# Side-chain swaps in a minibinder against a bacterial HIT domain-containing protein

Target, a bacterial HIT domain-containing protein: MTDERDCIFCQIAAGNFQTPFLVETDSVVAFDDVAPQAPTHVLIVPKRHLTSIAALTREHDALLGEILEAANEIATQRGIDDAGFRLLTNVGPDAGQTVFHLHWHLLGGRPLSALA

Starting design, a 70-residue minibinder: QRKITKKEFKQLIEDLEFLARQFDKLGEKEISRYNAFMARKLAKNPTPETYRILKKEAKKYYLLLLKMIQ

Modelled complex:
Amino acid sequence: MTDERDCIFCQIAAGNFQTPFLVETDSVVAFDDVAPQAPTHVLIVPKRHLTSIAALTREHDALLGEILEAANEIATQRGIDDAGFRLLTNVGPDAGQTVFHLHWHLLGGRPLSALA
Amino acid sequence: QRKITKKEFKQLIEDLEFLARQFDKLGEKEISRYNAFMARKLAKNPTPETYRILKKEAKKYYLLLLKMIQ
């Protein structure tokens, strides 16, 4: 329901507010969460406004590949590739989605607590 | 001291207007009105000094917004 003009992640991905990016491609940005829940807490965000994975079709296969590549690149940069990390995305309010622009959380750098 | 372009002035005005709308949606009426006021102040007095002050304010409220929606 959110217009791209009123979407905070659209604004961030467009370079507004000068968010430092760990990764930027033509299609994807990645940046640190401002309220991190782990020593590494990175958001990986497509520049396109897609509500969640529920909006994806096979035409987005390349985009998903770029998101996963960014996750692995950042995991290596942060030294969490061997110890392990969690990559997740939430769909809908029950899952805790509060921004309705597809984004992935990359978490690591300590033992992570159990899922839900 | 770097000059501030017309595009940069316009973008900061738009950023402040965006923040005003976001805080209004969250029910933060005072913060919303303050960001709208800052946008109007910059539009009325587009000087480098005003720009630098309000750029800092915009960053402050942008970070506050992100904490509130997480």

The site comprised helical residues of the target, including Ile8 and Ile12, and loops bearing Asp6, Phe17, Val34 and Thr98. The binder's first helix lay against Asp6, Ile8 and Phe17, while its third ran from Phe17 past Ile8 to Val34 and Thr98. All structures and outcomes were computed, and none was confirmed by experiment. Each candidate was made from the best design so far and compared with it.

## Q22M + L65Y

Q22M + L65Y was predicted to strengthen binding. In the binder's first helix, Met22 packed against target Asp6, replacing a hydrogen bond to its backbone. In the third, Tyr65 rested on target Ile8, which leucine had only grazed. Better nonpolar coverage may explain the gain, though neither swap was isolated. Both were kept.

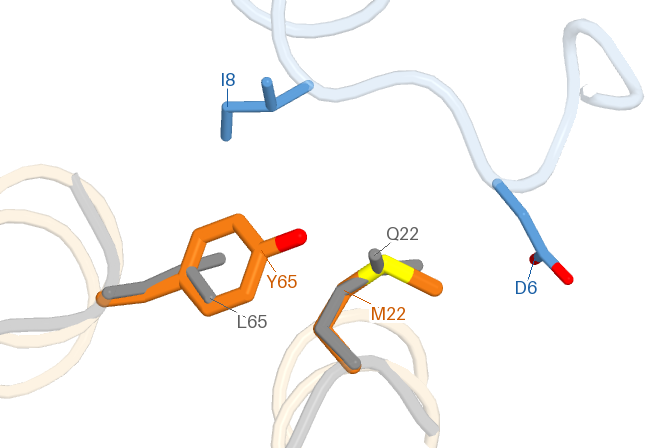
Q22M + L65Y beside target Asp6 and Ile8, with old side chains in gray, new ones in orange and target residues in blue. Each close-up shows one of several predicted models, with close polar atoms joined by dashes; the description keeps to bonds found in a majority of the models.

## D15N

D15N was expected to enhance affinity greatly and was carried forward. Like aspartate, binder Asn15 lay against target Phe17, but it added a hydrogen bond to the backbone of target Asn16. A neutral amide, able to donate hydrogen bonds, probably suited this loop better than a carboxylate, even though binder Lys59 lost its backbone bonds there.

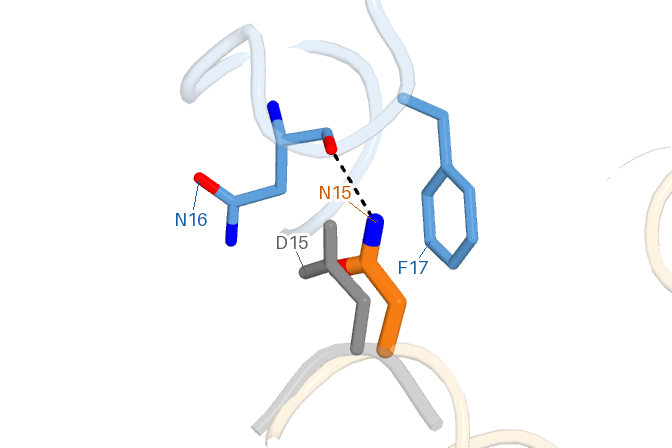
D15N with target Asn16 and Phe17.

## K59R

K59R left predicted binding essentially unchanged. Neither lysine nor arginine at this third-helix position held a lasting contact with the target, and the swap was not kept.

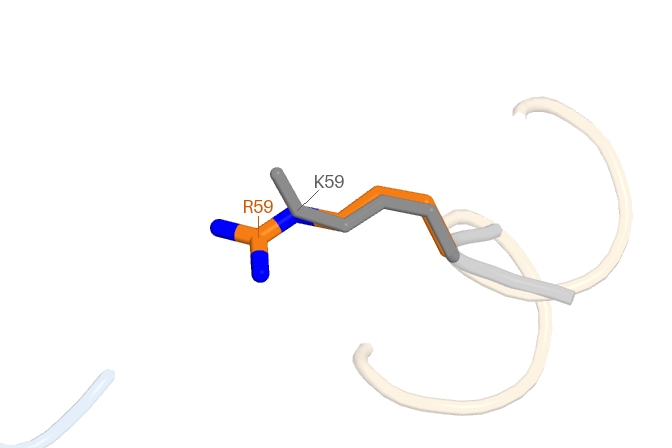
K59R, with no target residue near enough to be drawn.

## M22G + Y65F

M22G + Y65F was predicted to weaken binding and was dropped. Binder Phe65 still covered target Ile8, but Gly22 gave up methionine's contact with target Asp6. Glycine also tends to destabilize helices, making it the likelier cause, although the missing tyrosine hydroxyl may have mattered.

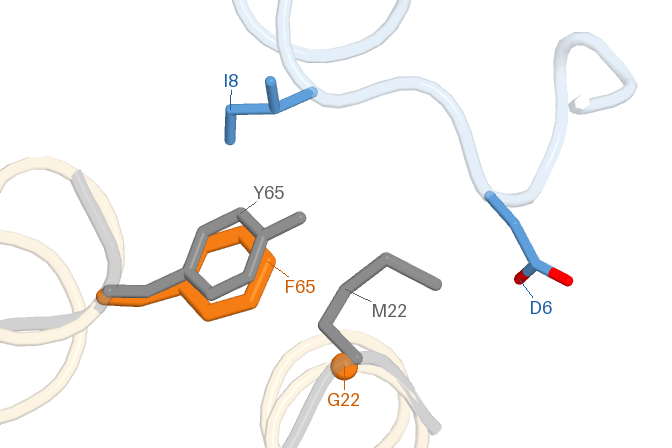
M22G + Y65F with target Asp6 and Ile8.

## L19Y + M22F

With L19Y + M22F, expected affinity fell sharply, and the pair was discarded. Binder Leu19 had brushed target Phe17, and Met22 had rested on target Asp6. The candidate could not be placed reliably on the target, so crowding by the new rings remained only a conjecture.

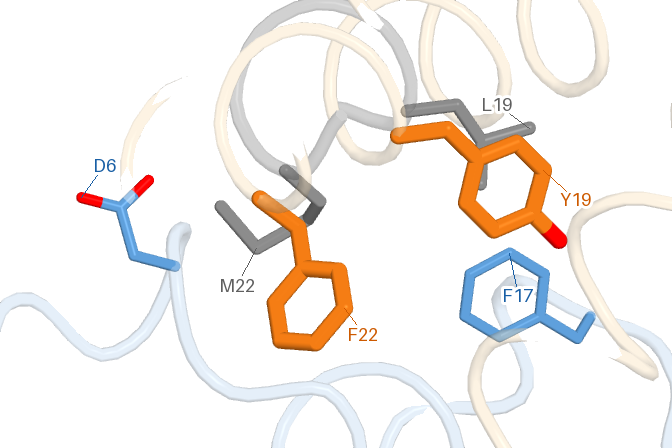
L19Y + M22F with target Asp6 and Phe17.

## R21K + Q70Y

R21K + Q70Y was predicted to weaken binding severely and was set aside. Binder Lys21 preserved the salt bridge to target Asp6 but lost arginine's packing and backbone hydrogen bond with target Arg5. At the binder's C-terminus, Tyr70 lay across target Asp33, Val34 and Ala35 without glutamine's hydrogen bond to Asp33. The extra packing apparently could not replace what was lost.

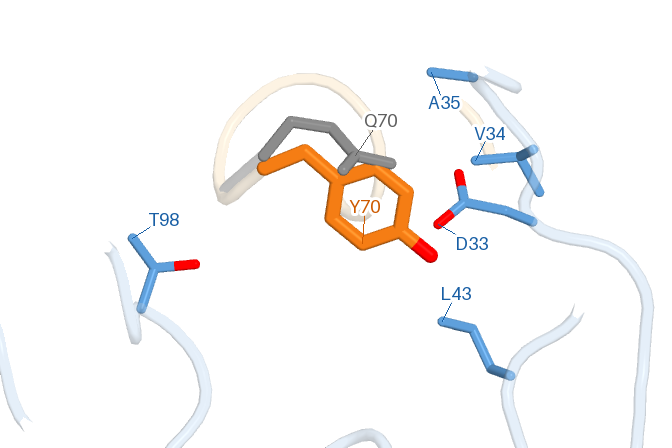
Q70Y with target Asp33, Val34, Ala35, Leu43 and Thr98.

## A58E + K59R

A58E + K59R was expected to enhance affinity, and this candidate became the best design so far. Binder Glu58 reached the target's Phe17, which alanine had not, and Arg59 hydrogen-bonded to that residue's backbone. Since K59R alone had been neutral, the gain seemed to require Glu58, either for its own packing or for helping to position the arginine.

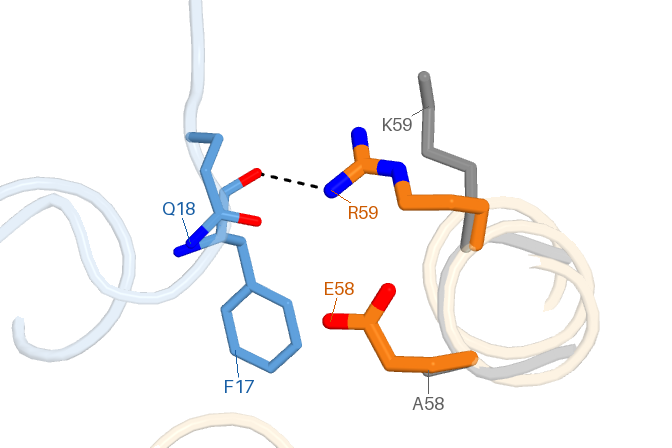
A58E + K59R with target Phe17 and Gln18.

## L66Y + I69Y

A large drop in predicted affinity followed L66Y + I69Y, and neither swap was retained. Binder Tyr66 gained a hydrogen bond to target Asp33 but left Ile8. Binder Tyr69 only skimmed target Thr98 and Val99, where isoleucine had provided a backbone hydrogen bond and packing. Binder Arg59 and Tyr62 also lost hydrogen bonds, suggesting that the bulky rings displaced the third helix.

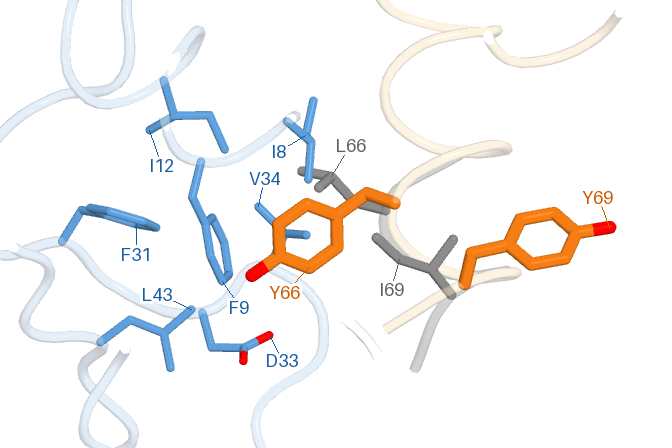
L66Y + I69Y with target residues including Ile8, Ile12, Asp33 and Val34.

## K55E + E58R

K55E + E58R was predicted to weaken binding markedly and went no further. Binder Glu55 lost lysine's hydrogen bond to target Gln18. Binder Arg58 still lay on target Phe17, but neighboring Arg59 no longer bonded to its backbone. Reversing these charges may have disturbed how the third helix presented its side chains to the loop.

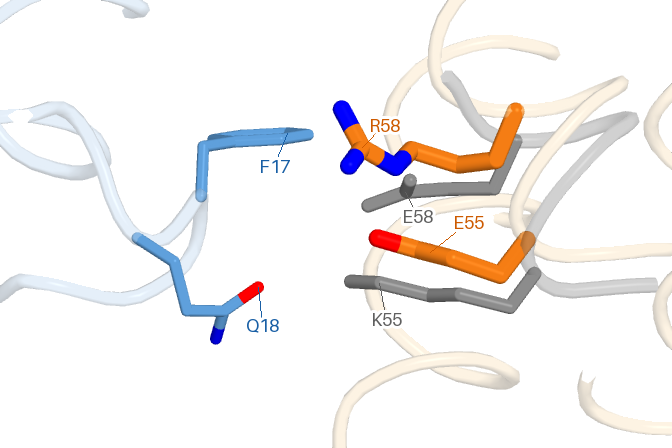
K55E + E58R with target Phe17 and Gln18.

## Q11N + K25R

Expected affinity hardly moved with Q11N + K25R, so the best design so far stood. Binder Asn11 exchanged packing on target Asn16 for hydrogen bonds to that residue's backbone and to target Gln18. Binder Arg25 kept lysine's salt bridge with target Asp6 but not its packing. These trades may have balanced out.

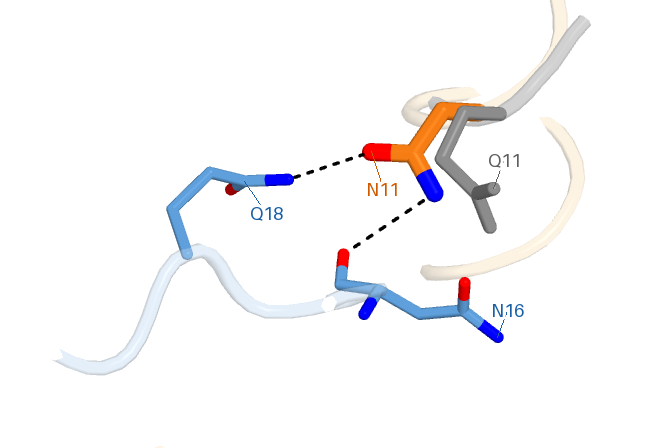
Q11N with target Asn16 and Gln18.

## L66I + Q70S

L66I + Q70S made no appreciable difference to predicted binding and was not adopted. Binder Ile66 covered target Ile8 and Val34 as leucine had. Binder Ser70 lost the hydrogen bond to target Asp33, and binder Tyr62 lost its bond to target Thr19, which suggested that neither bond was essential.

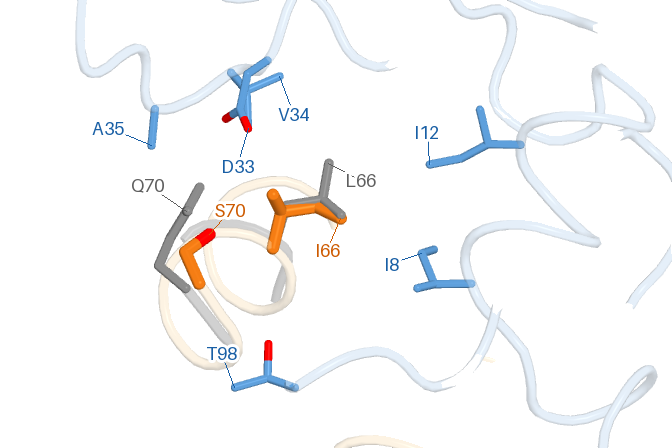
L66I + Q70S with target residues including Ile8, Asp33, Val34 and Thr98.

## L63Y

L63Y was expected to leave affinity about the same. Leucine and tyrosine at this third-helix position both rested against target Val34, so the larger ring found no new partner. Leucine stayed.

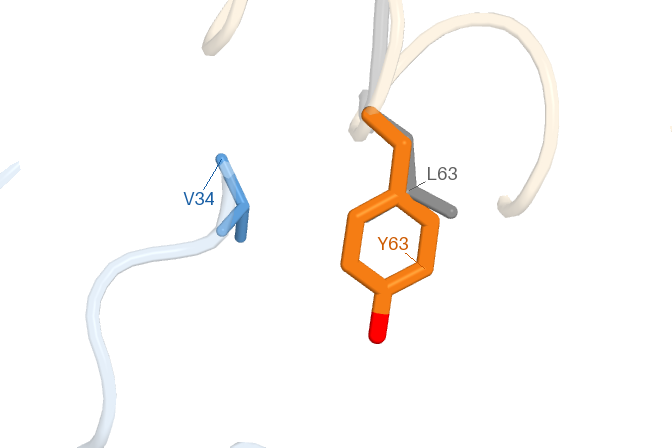
L63Y with target Val34.

## R21Q + I69L

R21Q + I69L was expected to reduce affinity and was not kept. Binder Leu69 reproduced isoleucine's contacts with target Thr98 and Val99, although binder Leu66 slipped off target Ile8. Neutral Gln21 gave up both the salt bridge to target Asp6 and the contacts with target Arg5, the more probable source of the loss.

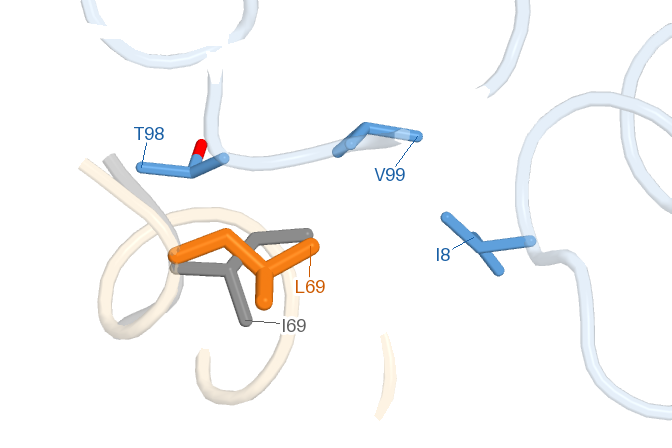
I69L with target Ile8, Thr98 and Val99.

## Y62A

On its own, Y62A was predicted to weaken binding, so tyrosine remained. Its ring had spanned target Ile8, Ile12 and Phe17, with a hydrogen bond to Thr19, whereas alanine touched only Phe17. Binder Arg59 also lost its backbone bond. Binder Leu66 picked up target Ile12 but apparently could not make up for the missing ring.

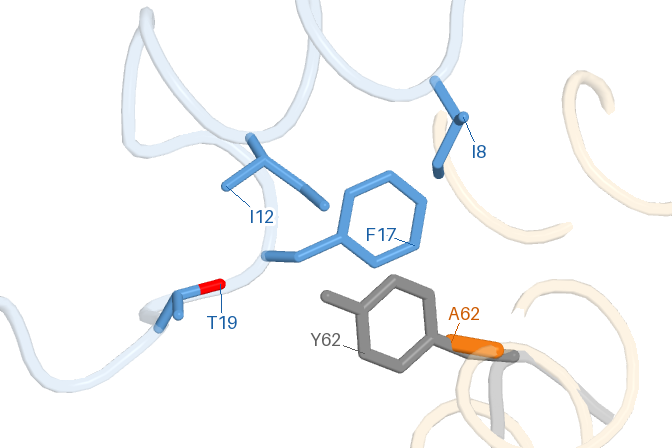
Y62A with target Ile8, Ile12, Phe17 and Thr19.

## F18N + Q70I

F18N + Q70I was expected to reduce affinity substantially and was dropped. Binder Phe18 had nestled among target residues Arg5 to Ile8, Gln11 and Phe17, but asparagine reached only Gln11. Binder Ile70 lost the hydrogen bond to target Asp33. Because an earlier candidate had tolerated losing that bond, removal of the phenyl ring was probably the main cause.

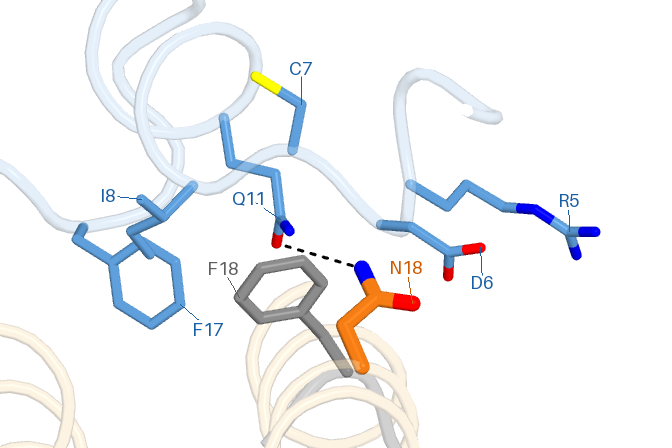
F18N with target Arg5, Asp6, Cys7, Ile8, Gln11 and Phe17.

## R21W + M22R

Predicted binding weakened greatly with R21W + M22R, which was also set aside. Binder Trp21 leaned on target Asp6 but could not form a salt bridge, and it lost contact with target Arg5. Binder Arg22 scarcely reached Asp6, and Lys25 lost its own salt bridge. Moving the positive charge along by one residue apparently did not preserve the pairing.

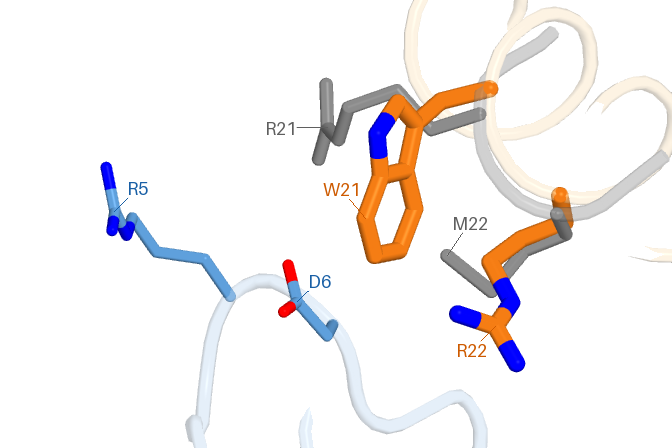
R21W + M22R with target Arg5 and Asp6.

## Q11H + Y62M

Q11H + Y62M was predicted to weaken binding considerably and was not retained. Binder His11 stayed against target Asn16 and added a hydrogen bond to its backbone. Binder Met62, like alanine before it, kept only target Phe17, and Arg59 again lost its bond. The contacts did not explain why this candidate fared worse than Y62A.

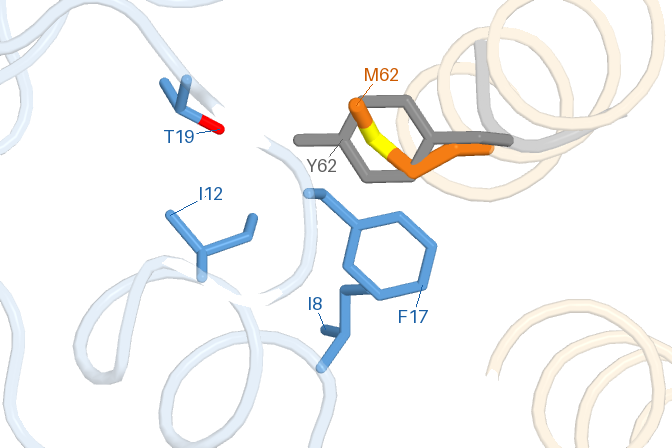
Y62M with target Ile8, Ile12, Phe17 and Thr19.

## Y65K

The single swap Y65K was expected to reduce affinity sharply, and tyrosine was kept. Binder Tyr65 had covered target Ile8, whereas lysine made no lasting contact. A flexible, charged side chain was probably a poor partner for this nonpolar surface.

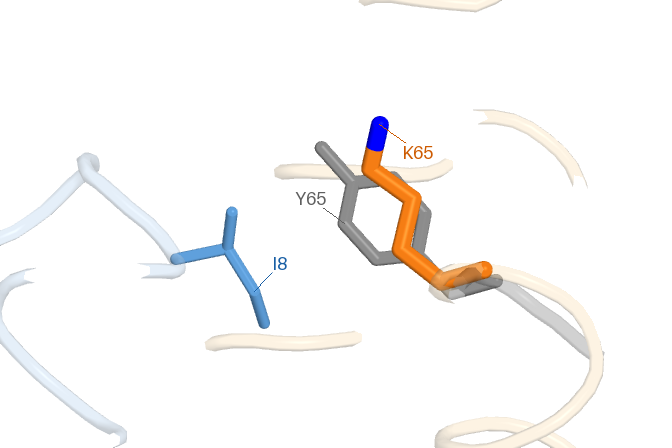
Y65K with target Ile8.

## The final design and what the target favors

The best design overall carried D15N + Q22M + A58E + K59R + L65Y. It was predicted to bind far more strongly than the starting design, with a confidently modelled interface.

Final sequence: QRKITKKEFKQLIENLEFLARMFDKLGEKEISRYNAFMARKLAKNPTPETYRILKKEERKYYLLYLKMIQ

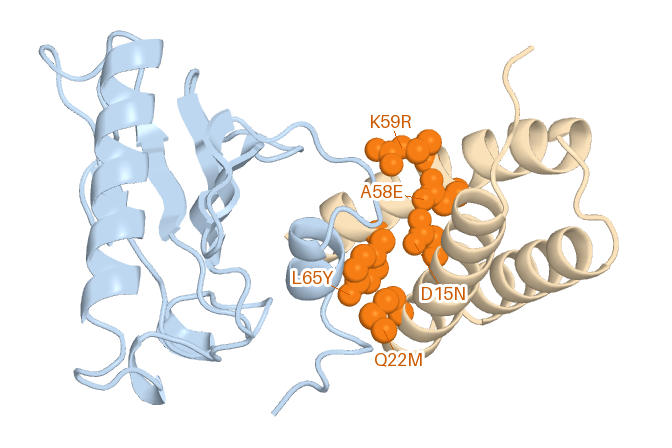
The final complex, with the target in pale blue, the binder in pale orange and side chains that differ from the start as orange spheres.

The predictions favored covering the target's Ile8, Ile12 and Phe17 with aromatic rings at binder positions 18, 62 and 65, with the single swaps at 62 and 65 giving the clearest evidence. Aliphatic side chains at 66 and 69 suited target Val34 and Val99.

Around this core, the target's Asn16 to Gln18 loop favored a neutral amide at binder position 15 and, less separably, Lys55, Glu58 and Arg59. Target Asp6 was best served by binder Arg21, Met22 and a positive charge at 25. Binder positions 11, 63 and 70 tolerated some variation.

The predictions argued against aspartate at 15, lysine at 65 and removing the core rings. They also disfavored, though only in paired swaps, replacing Arg21, reversing the charges at 55 and 58, and introducing rings at 19 and 22 or at 66 and 69.